# Fitting an antibody to an AraC family regulator

Our target is an AraC family transcriptional regulator from an unclassified Sphingobacterium, or possibly just one domain of it. The site we care about spans helices and loops, and it mixes charged side chains with exposed hydrophobic ones.

Here is the target: MRKFGINEYKLKNAFKDIFGDTVFSYIRKQKLKRAKDLLLNSELEIKEIAFLTGFKYWHHFVKVYFVYFHMKPQEVRIHQSC

And here is our starting antibody Fv: VH: QVQLVQSGAEVKKPGSSVKVSCKASGGNFRKMSISWVRQAPGQGLEWMGWIAPILDKPNYAQKFQGRVIITADESSNTAYMELNSLKSEDTAVYYCAKPKRRRVRIGGRLRLAYEVIWGQGTMVTVSS VL: DIVLTQTPLSLPVSLGDQASISCRSSQSVVDSDGDDYFHWYLQKPGQSPKLLIYKVSNRFSGVPDRFSGSGSGTDFTLKISRVEAEDLGVYFCSQDGEGPTTTFGAGTKLELK

Co-folded model of the target and the binder:
């Protein structure tokens, strides 16, 4: 991480200009995309995926996942098990 | 289809270590998760820890933190559980286990059925 | 973390009896569908545990319909409508915690009188 202070404002603005997101929102989106990849490409349980992708509480993971993808993690496997 | 085959029984002295193997066949080991559970004679089941080979990341029950090491070797499709500083209270059958999901229809609805595949167990006896 | 309390620890029965086993959890753990992450296992002598009921009330494949699970929150029950000889053994409840953790009850031995 860069030294705090004089560059934080410029880093946030540059990040938003390049990626179209705040740093926090971008990180959460990447965690959710990793979680979806694990859902589709592993036999890991929902609580294990939440743990591995950095969510402390798996029920919170399920809510945030649903808000972002409009489908619950459990439903992804049911409908996309292919 | 998936089988978990464990190493043979062991007799150990107090203060020594044991390393139990759990070889997976029939499936993709990298994509699995493997839990370790033990059962002392006449006692209940005790979860020891878990590993996800895809990230080589273990997690341990608090009781065993500092004494247990769980690892996975993708080249041999084998998970290992090593328990150090053995005591007579560690005499138990040690199981590896993995969950498995399967699509089923229950009452006209698609759901994910939950299954657990267990190894045959490994008896570890700690005696002086 | 989670503590599961099973009652009774020993349940003597005659074949054909109805049997009921209770398990109480120190914490409620539910999924986003409101289903408790709670399971029942049967272990026969010399065998590994076998899944019987998953997510409170769902019978695993091949489990007879004389087995039923119920409950919610912190109180869960397994019932056997007519006990058969093959049902004898030790029954464990389990509940998943946060992350990859799992907790088991102490077990209930279903045995002949």
């Amino acid at each position: 991480m860069r030294k705090f202070g004089i560059n934080e404002y410029k880093l946030k603005n540059a990040f938003k200009d390049i990626f179209g997101d705040t740093v926090f929102s971008y990180i959460r989106k990447q965690k959710l995309k990793r979680a979806k990849d694990l859902l589709l490409n592993s036999e890991l349980e929902i609580k294990e995926i939440a743990f591995l992708t950095g969510f402390k509480y798996w029920h919170h993971f399920v809510k945030v996942y649903f808000v972002y993808f409009h489908m619950k993690p459990q439903e992804v496997r049911i409908h996309q098990s292919c | 289809q998936v089988q978990l085959v464990q190493s043979g029984a062991e007799v150990k002295k107090p203060g020594s270590s044991v390393k139990v193997s759990c070889k997976a066949s029939g499936g993709n080991f990298r994509k699995m998760s493997i839990s370790w559970v033990r059962q002392a004679p006449g006692q209940g089941l005790e979860w020891m820890g878990w590993i996800a080979p895809i990230l080589d990341k273990p997690n341990y029950a608090q009781k065993f933190q500092g004494r247990v090491i769980i690892t996975a070797d993708e080249s041999s499709n084998t998970a290992y559980m090593e328990l150090n500083s053995l005591k007579s209270e560690d005499t138990a059958v040690y199981y590896c286990a993995k969950p498995k999901r399967r699509r089923v229809r229950i009452g006209g609805r698609l759901r994910l059925a939950y299954e657990v595949i267990w190894g045959q167990g490994t008896m570890v006896t700690v005696s002086s | 973390d989670i503590v599961l309390t099973q009652t009774p620890l020993s349940l003597p029965v005659s074949l054909g009896d109805q049997a009921s086993i209770s398990c109480r959890s120190s914490q409620s753990v539910v999924d986003s569908d409101g289903d408790d992450y709670f399971h029942w296992y049967l272990q026969k002598p010399g065998q590994s545990p076998k899944l019987l009921i998953y997510k409170v009330s769902n019978r695993f494949s091949g489990v007879p319909d004389r087995f039923s699970g119920s409950g919610s929150g912190t109180d869960f029950t397994l019932k056997i409508s007519r006990v058969e000889a093959e049902d004898l053994g030790v029954y464990f409840c389990s509940q998943d915690g946060e992350g990859p953790t799992t907790t088991f009850g102490a077990g209930t031995k279903l045995e002949l009188k």

Every structure and outcome here is a prediction, with no experimental measurement behind it. Binder residues carry the label VH or VL and are numbered sequentially along each chain; unlabelled residues belong to the target. In each trial, a script mutates the best design so far, which we call the incumbent.

## Trial 1: VH R111P

We begin in CDR-H3, where VH R111 only grazes target I78. The prediction for proline here is a far worse binder.

The variant cannot be placed reliably on the target. Since the arginine contributes so little contact, the likelier problem is loop shape: proline restricts the backbone and removes an amide hydrogen. We keep the starting design.

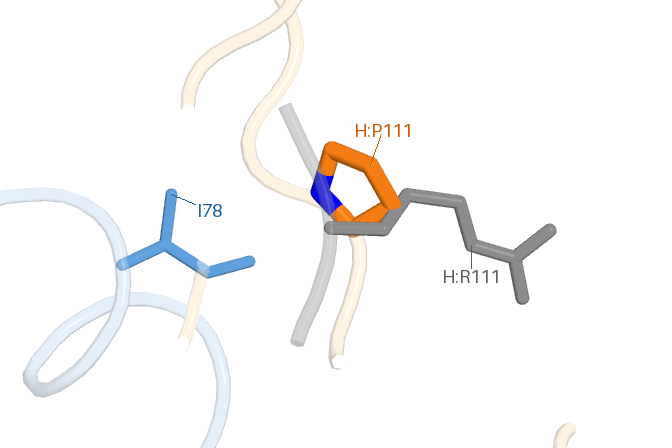
VH R111P is overlaid on the earlier pose near target I78, with the old side chain gray, the new one orange and the target blue. Here and below, any dashes link polar atoms that lie close in one sampled model; the text counts only contacts that most of the models share.

## Trial 2: VH R101P, VL S32G and VL E98H

In CDR-H3, VH R101 lies against R77, positive beside positive. In CDR-L1, VL S32 touches V62 and hydrogen-bonds to Q74, while VL E98 in CDR-L3 rests on Y57. Assessed computationally, the triple variant performs like the incumbent, which stays.

VH P101 has no stable contact, VL G32 skims H59, and VL H98 still meets Y57. CDR-L3 gains backbone hydrogen bonds to W58 and loses one to K47, and VL D96 approaches the similarly charged E45. Gains and losses may simply cancel.

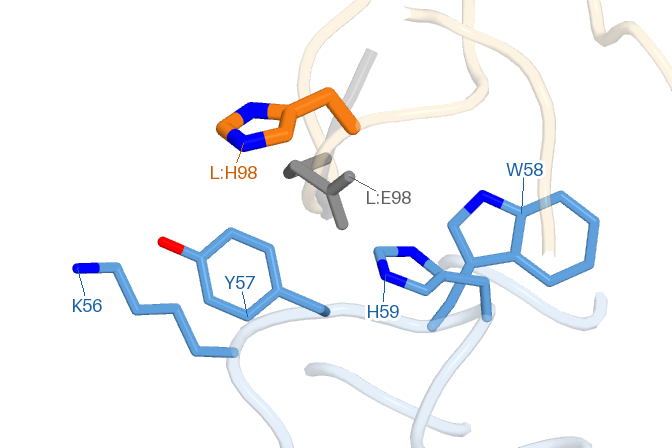
VL E98H is shown with target K56, Y57, W58 and H59.

## Trial 3: VH K57Y, VH P99V and VH R103Y

VH K57 in CDR-H2 touches L52; in CDR-H3, VH P99 meets E45 and VH R103 meets S81. Next to the incumbent, this variant is predicted to bind worse.

No dependable arrangement of the complex emerges, so contacts cannot tell us which mutation is responsible. We drop all three.

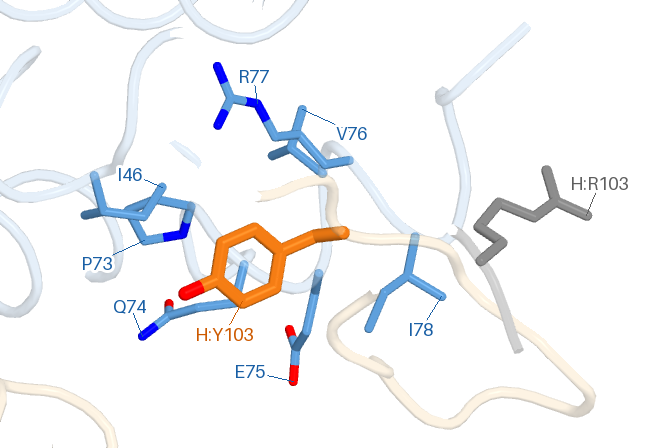
VH R103Y is overlaid on the earlier pose, with target I46 and P73 through I78.

## Trial 4: VH K31S, VH P99A and VL E98Y

VH K31, in CDR-H1, lies against N41 and S42 and shares a backbone hydrogen bond with E43. VH P99 touches E45, and VL E98 touches Y57. Relative to the incumbent, predicted binding deteriorates.

Again the binding geometry is uncertain. Shortening two contacting side chains could cost packing, but we cannot separate the three effects, and none of the mutations is kept.

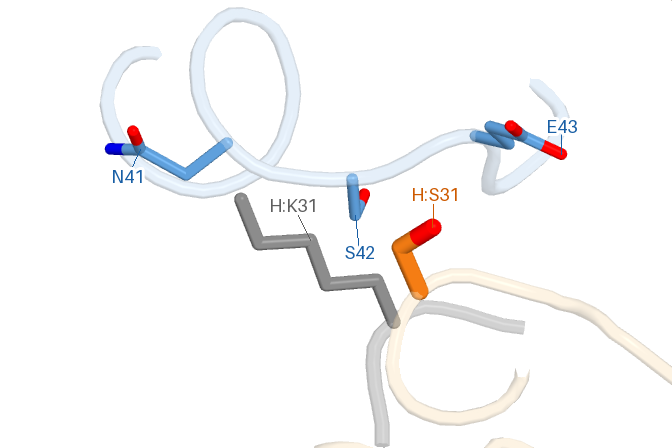
VH K31S is shown with target N41, S42 and E43.

## Trial 5: VL F38L

VL F38 belongs to CDR-L1 but makes no lasting contact with the target. In the modelled complex, the leucine variant is expected to bind less favorably than the incumbent.

We get no trustworthy placement to inspect. Perhaps the aromatic ring supports the loop from within the antibody. The phenylalanine stays.

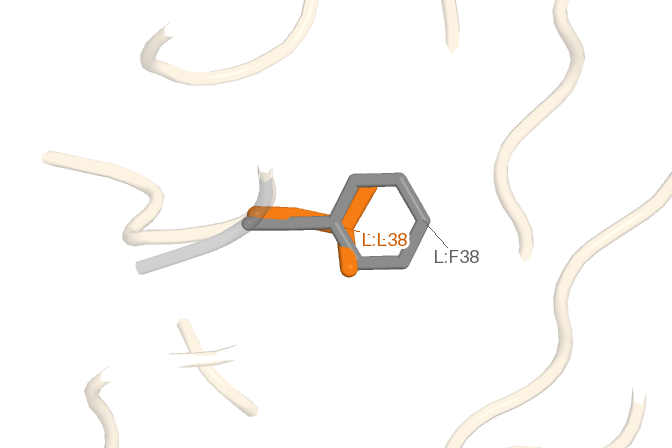
VL F38L is shown with no target residue near enough to draw.

## Trial 6: VL E98V

Now VL E98, which rests on Y57, changes alone. The prediction says this is probably a worse binder, so we leave it behind.

Its contacts remain unresolved. Valine branches close to the backbone and may suit this loop poorly. Histidine appears here in a neutral trial and tyrosine in a losing one, both with other mutations, so we cannot conclude that the negative charge is essential.

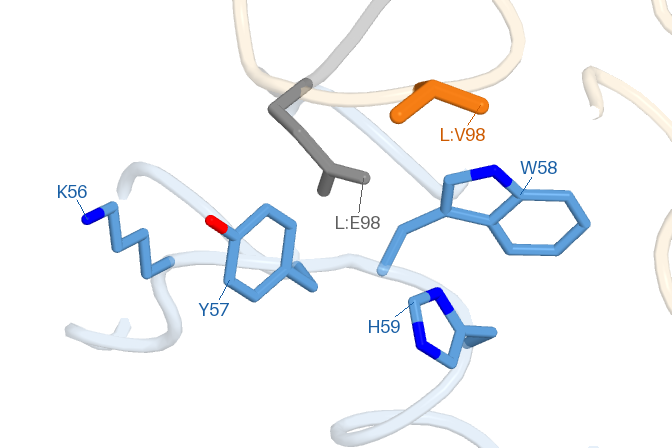
VL E98V is shown with target K56, Y57, W58 and H59.

## Trial 7: VH P53S, VL Y37D and VL T101F

VH P53 in CDR-H2 has no regular target partner. VL Y37 in CDR-L1 leans on K47 and W58, and VL T101 in CDR-L3 makes a backbone hydrogen bond to K47. On computed binding, the variant outperforms the incumbent, and all three mutations go forward.

Yet none of the new residues holds a steady contact. Elsewhere, VH K31 gains packing with E43, and VL P100 with E48, while VH L112 loses R77 and VL D31 loosens from W58. The close approach of like charges between VH R101 and R77 also disappears. The antibody may be settling more comfortably, though no single mutation earns the credit.

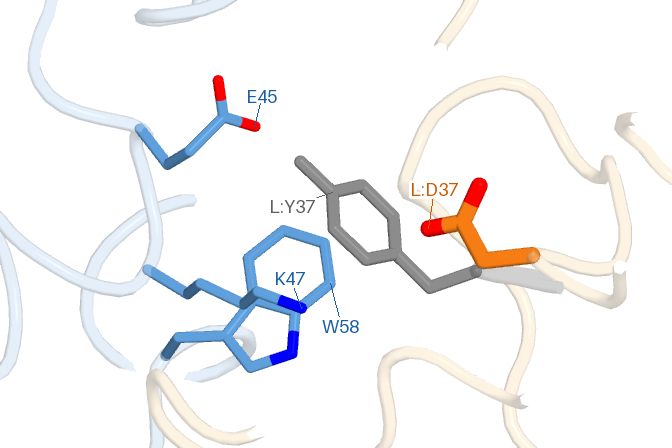
VL Y37D is shown with target E45, K47 and W58.

## Trial 8: VH N59L

VH N59 in CDR-H2 sits against F51. Next to the incumbent, the leucine variant is expected to bind about equally well, and it is not adopted.

Leucine also meets F51, VH W50 gains a hydrogen bond to E48, and VH I54 reaches N41 and S42. These additions bring no clear benefit; the position seems to tolerate either an amide or a hydrocarbon of similar size.

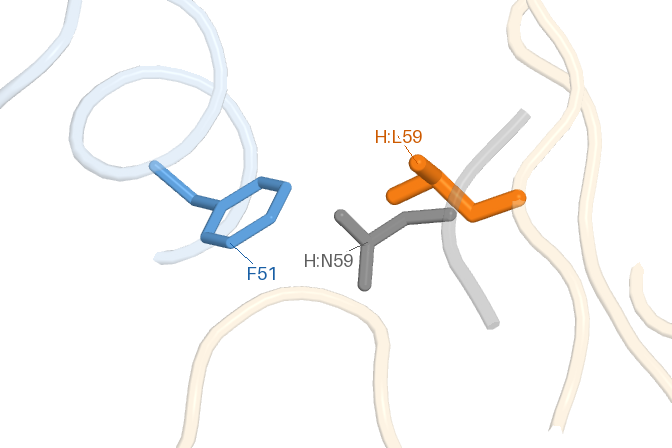
VH N59L is shown with target F51.

## Trial 9: VH L55W, VH L112V and VL G97V

VH L55 in CDR-H2 contacts L52, VH L112 in CDR-H3 contacts I78, and VL G97 in CDR-L3 brushes W58. With these mutations, modelled binding deteriorates, and the incumbent stands.

VH W55 adds R34, VH V112 adds R77, and VL V97 grazes K47 and W58. But VH R101 loses a salt bridge to E45 and returns beside R77. Packing of VH K57 with L52 and of VL D96 with K47 also goes. Trading attraction for repulsion plausibly outweighs the new contacts.

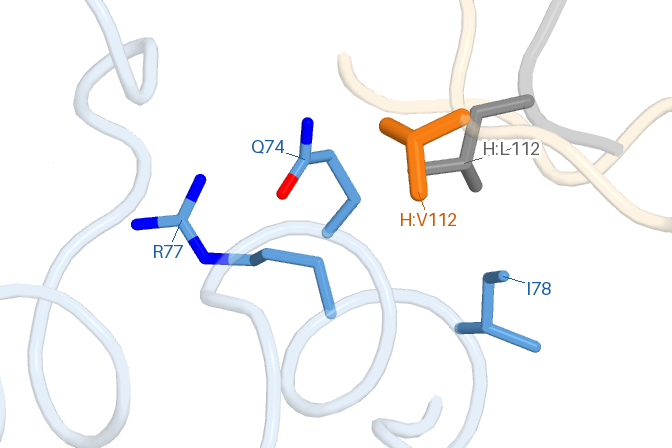
VH L112V is shown with target Q74, R77 and I78.

## Trial 10: VH K31S

This time VH K31S comes alone. The lysine now lies along N41, S42 and E43, with its backbone bonded to E43. In simulations, the serine variant is predicted to bind less favorably than the incumbent, so we retain lysine.

Serine keeps the backbone bond and the S42 contact but gives up packing with N41 and E43. VH L112 regains R77 and VL D31 regains W58, apparently without compensating. Lysine's length, its charge near the acidic E43, or both may matter.

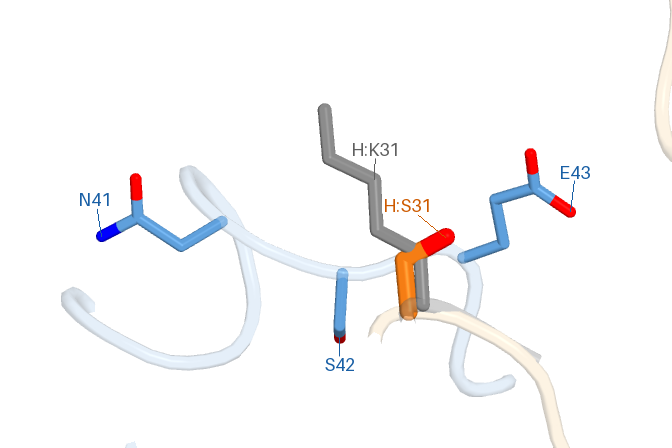
VH K31S appears beside target N41, S42 and E43.

## Trial 11: VH K31I

What about isoleucine in place of that lysine, against the same N41 to E43 stretch? The prediction is a far worse binder, and we discard it.

Isoleucine preserves the backbone bond and touches S42 and E43, losing N41; CDR-L1 gains contacts with W58 and V62. Those changes hardly explain so large a drop. A branched, uncharged side chain may be a poor partner for this polar surface.

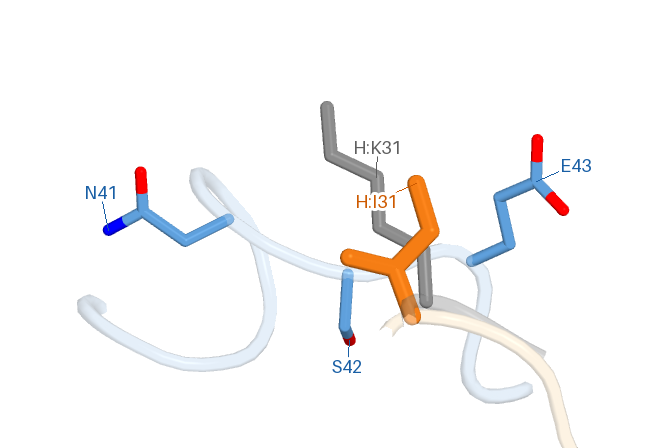
VH K31I is shown with target N41, S42 and E43.

## Trial 12: VH K31Y, VL G99S and VL F101W

Tyrosine replaces VH K31 along N41 to E43. In CDR-L3, VL G99 lightly touches K47 and W58, and VL F101 has no consistent partner. Assessed in the model, this variant underperforms the incumbent by a wide margin and is dropped.

It has no well-defined position on the target. Losing the lysine is a reasonable suspect, but the added bulk in CDR-L3 could contribute too.

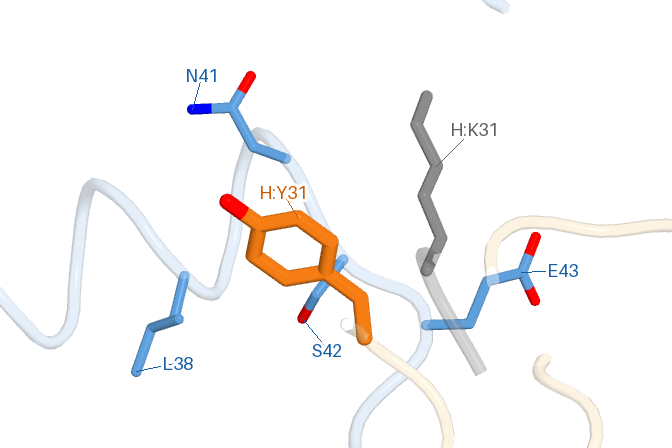
VH K31Y is shown with target L38, N41, S42 and E43.

## Trial 13: VL D31M

In CDR-L1, VL D31 makes only glancing contact with W58 and H59. Next to the incumbent, the methionine variant is predicted to bind better, and it takes over.

Methionine itself just brushes K47 and W58, but VL D37 now packs against K47, and VH L112 against R77. Removing a charge from this aspartate-rich loop may ease internal repulsion or lower the cost of shedding water beside W58.

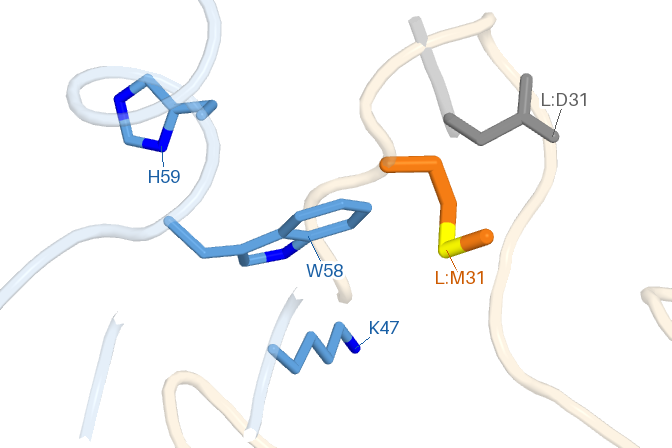
VL D31M is shown with target K47, W58 and H59.

## Trial 14: VH M32Y, VH S33G and VH D56G

In CDR-H1, VH M32 skims E43 and L44, and VH S33 hydrogen-bonds to E48. VH D56 in CDR-H2 has no persistent contact. Relative to the incumbent, predicted binding improves, and we carry all three forward.

VH Y32 rests against E43, VH G33 grazes L44 without the old hydrogen bond, and VH G56 still has no steady partner. VL E98 gains a hydrogen bond to the backbone of W58, while VL D37 loses a salt bridge to K47 and VL P100 loses its packing with E48. Tyrosine packing and the freedom of glycine may improve the fit, but their shares are unknown.

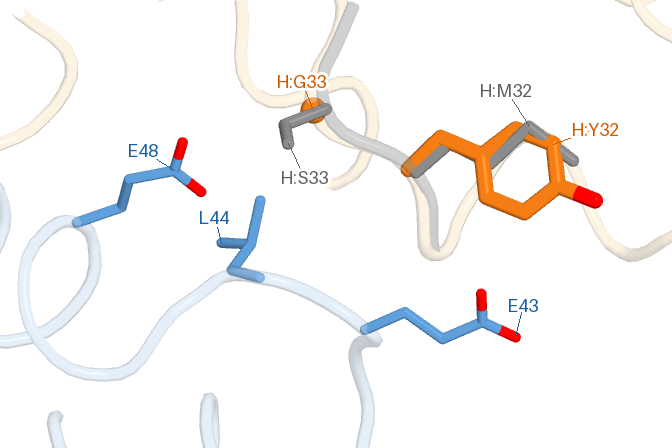
VH M32Y and VH S33G are shown with target E43, L44 and E48.

## Trial 15: VL G99H

VL G99 now sits just within reach of K47, E48 and F51. In the simulated complex, the histidine variant is predicted to bind far less favorably than the incumbent. Glycine stays.

Histidine presses against F51, VL D37 recovers its salt bridge to K47, and VL P100 meets E48 again. The contacts therefore don't explain the loss. This turn may need glycine's small size or unusual backbone angles, which would also fit the losing trial containing serine here.

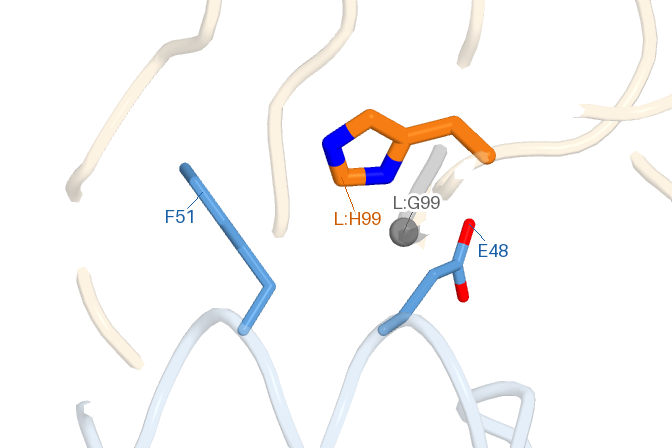
VL G99H is shown with target E48 and F51, with the old binder overlaid on the new pose.

## Trial 16: VH K31Y

Here tyrosine alone replaces VH K31, which still lies along N41, S42 and E43. By prediction, this is a much worse binder, and the incumbent remains.

Tyrosine keeps N41, S42 and the backbone bond but loses packing with E43, and VH I54 slips off N41. Serine, isoleucine and tyrosine each preserve that backbone bond when tried alone, and each loses, suggesting that the long, positive side chain is what counts.

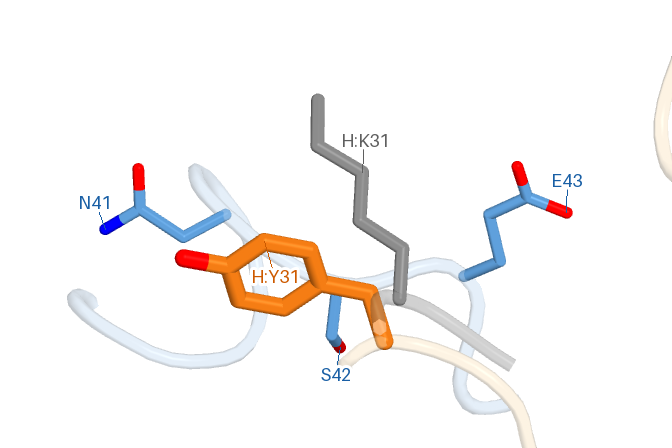
VH K31Y appears beside target N41, S42 and E43.

## What this target wants

The best design comes from trial 14 and is predicted to bind far better than the start, with moderate confidence in its modelled interface. It carries VH M32Y, VH S33G, VH P53S and VH D56G, along with VL D31M, VL Y37D and VL T101F.

Here is its sequence: VH: QVQLVQSGAEVKKPGSSVKVSCKASGGNFRKYGISWVRQAPGQGLEWMGWIASILGKPNYAQKFQGRVIITADESSNTAYMELNSLKSEDTAVYYCAKPKRRRVRIGGRLRLAYEVIWGQGTMVTVSS VL: DIVLTQTPLSLPVSLGDQASISCRSSQSVVMSDGDDDFHWYLQKPGQSPKLLIYKVSNRFSGVPDRFSGSGSGTDFTLKISRVEAEDLGVYFCSQDGEGPFTTFGAGTKLELK

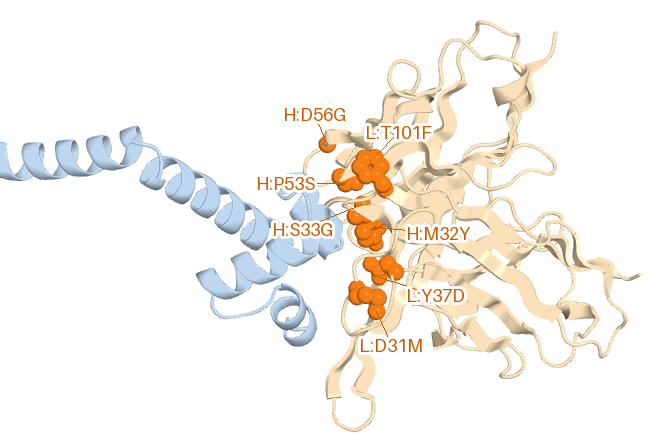
The final complex has the target in pale blue, the binder in pale orange and the side chains changed from the start as orange spheres.

The predictions favor complementary charges. The clearest case is VH K31 beside E43. The model also pairs VH K98 with E43, VH R101 with E45, and VL D96 with K47, while VL E98 hydrogen-bonds to the backbone of W58.

Around these, the favored design supplies aromatic and aliphatic packing. VH Y32 meets E43, VH W50 meets E48 and L52, and VH L55 covers L38 and L52. VL P100 and VL F101 lie against F51, and VH L110 and VH L112 against I78, although none of these is tested alone. At the edge near W58, methionine is preferred to aspartate at VL position 31.

The predictions argue against replacing VH K31, pushing VH R101 toward R77, or putting valine in place of VL E98. They also favor leaving VH R111, VL F38 and VL G99 as they are: these residues touch the target little or not at all, but probably help shape the loops that do.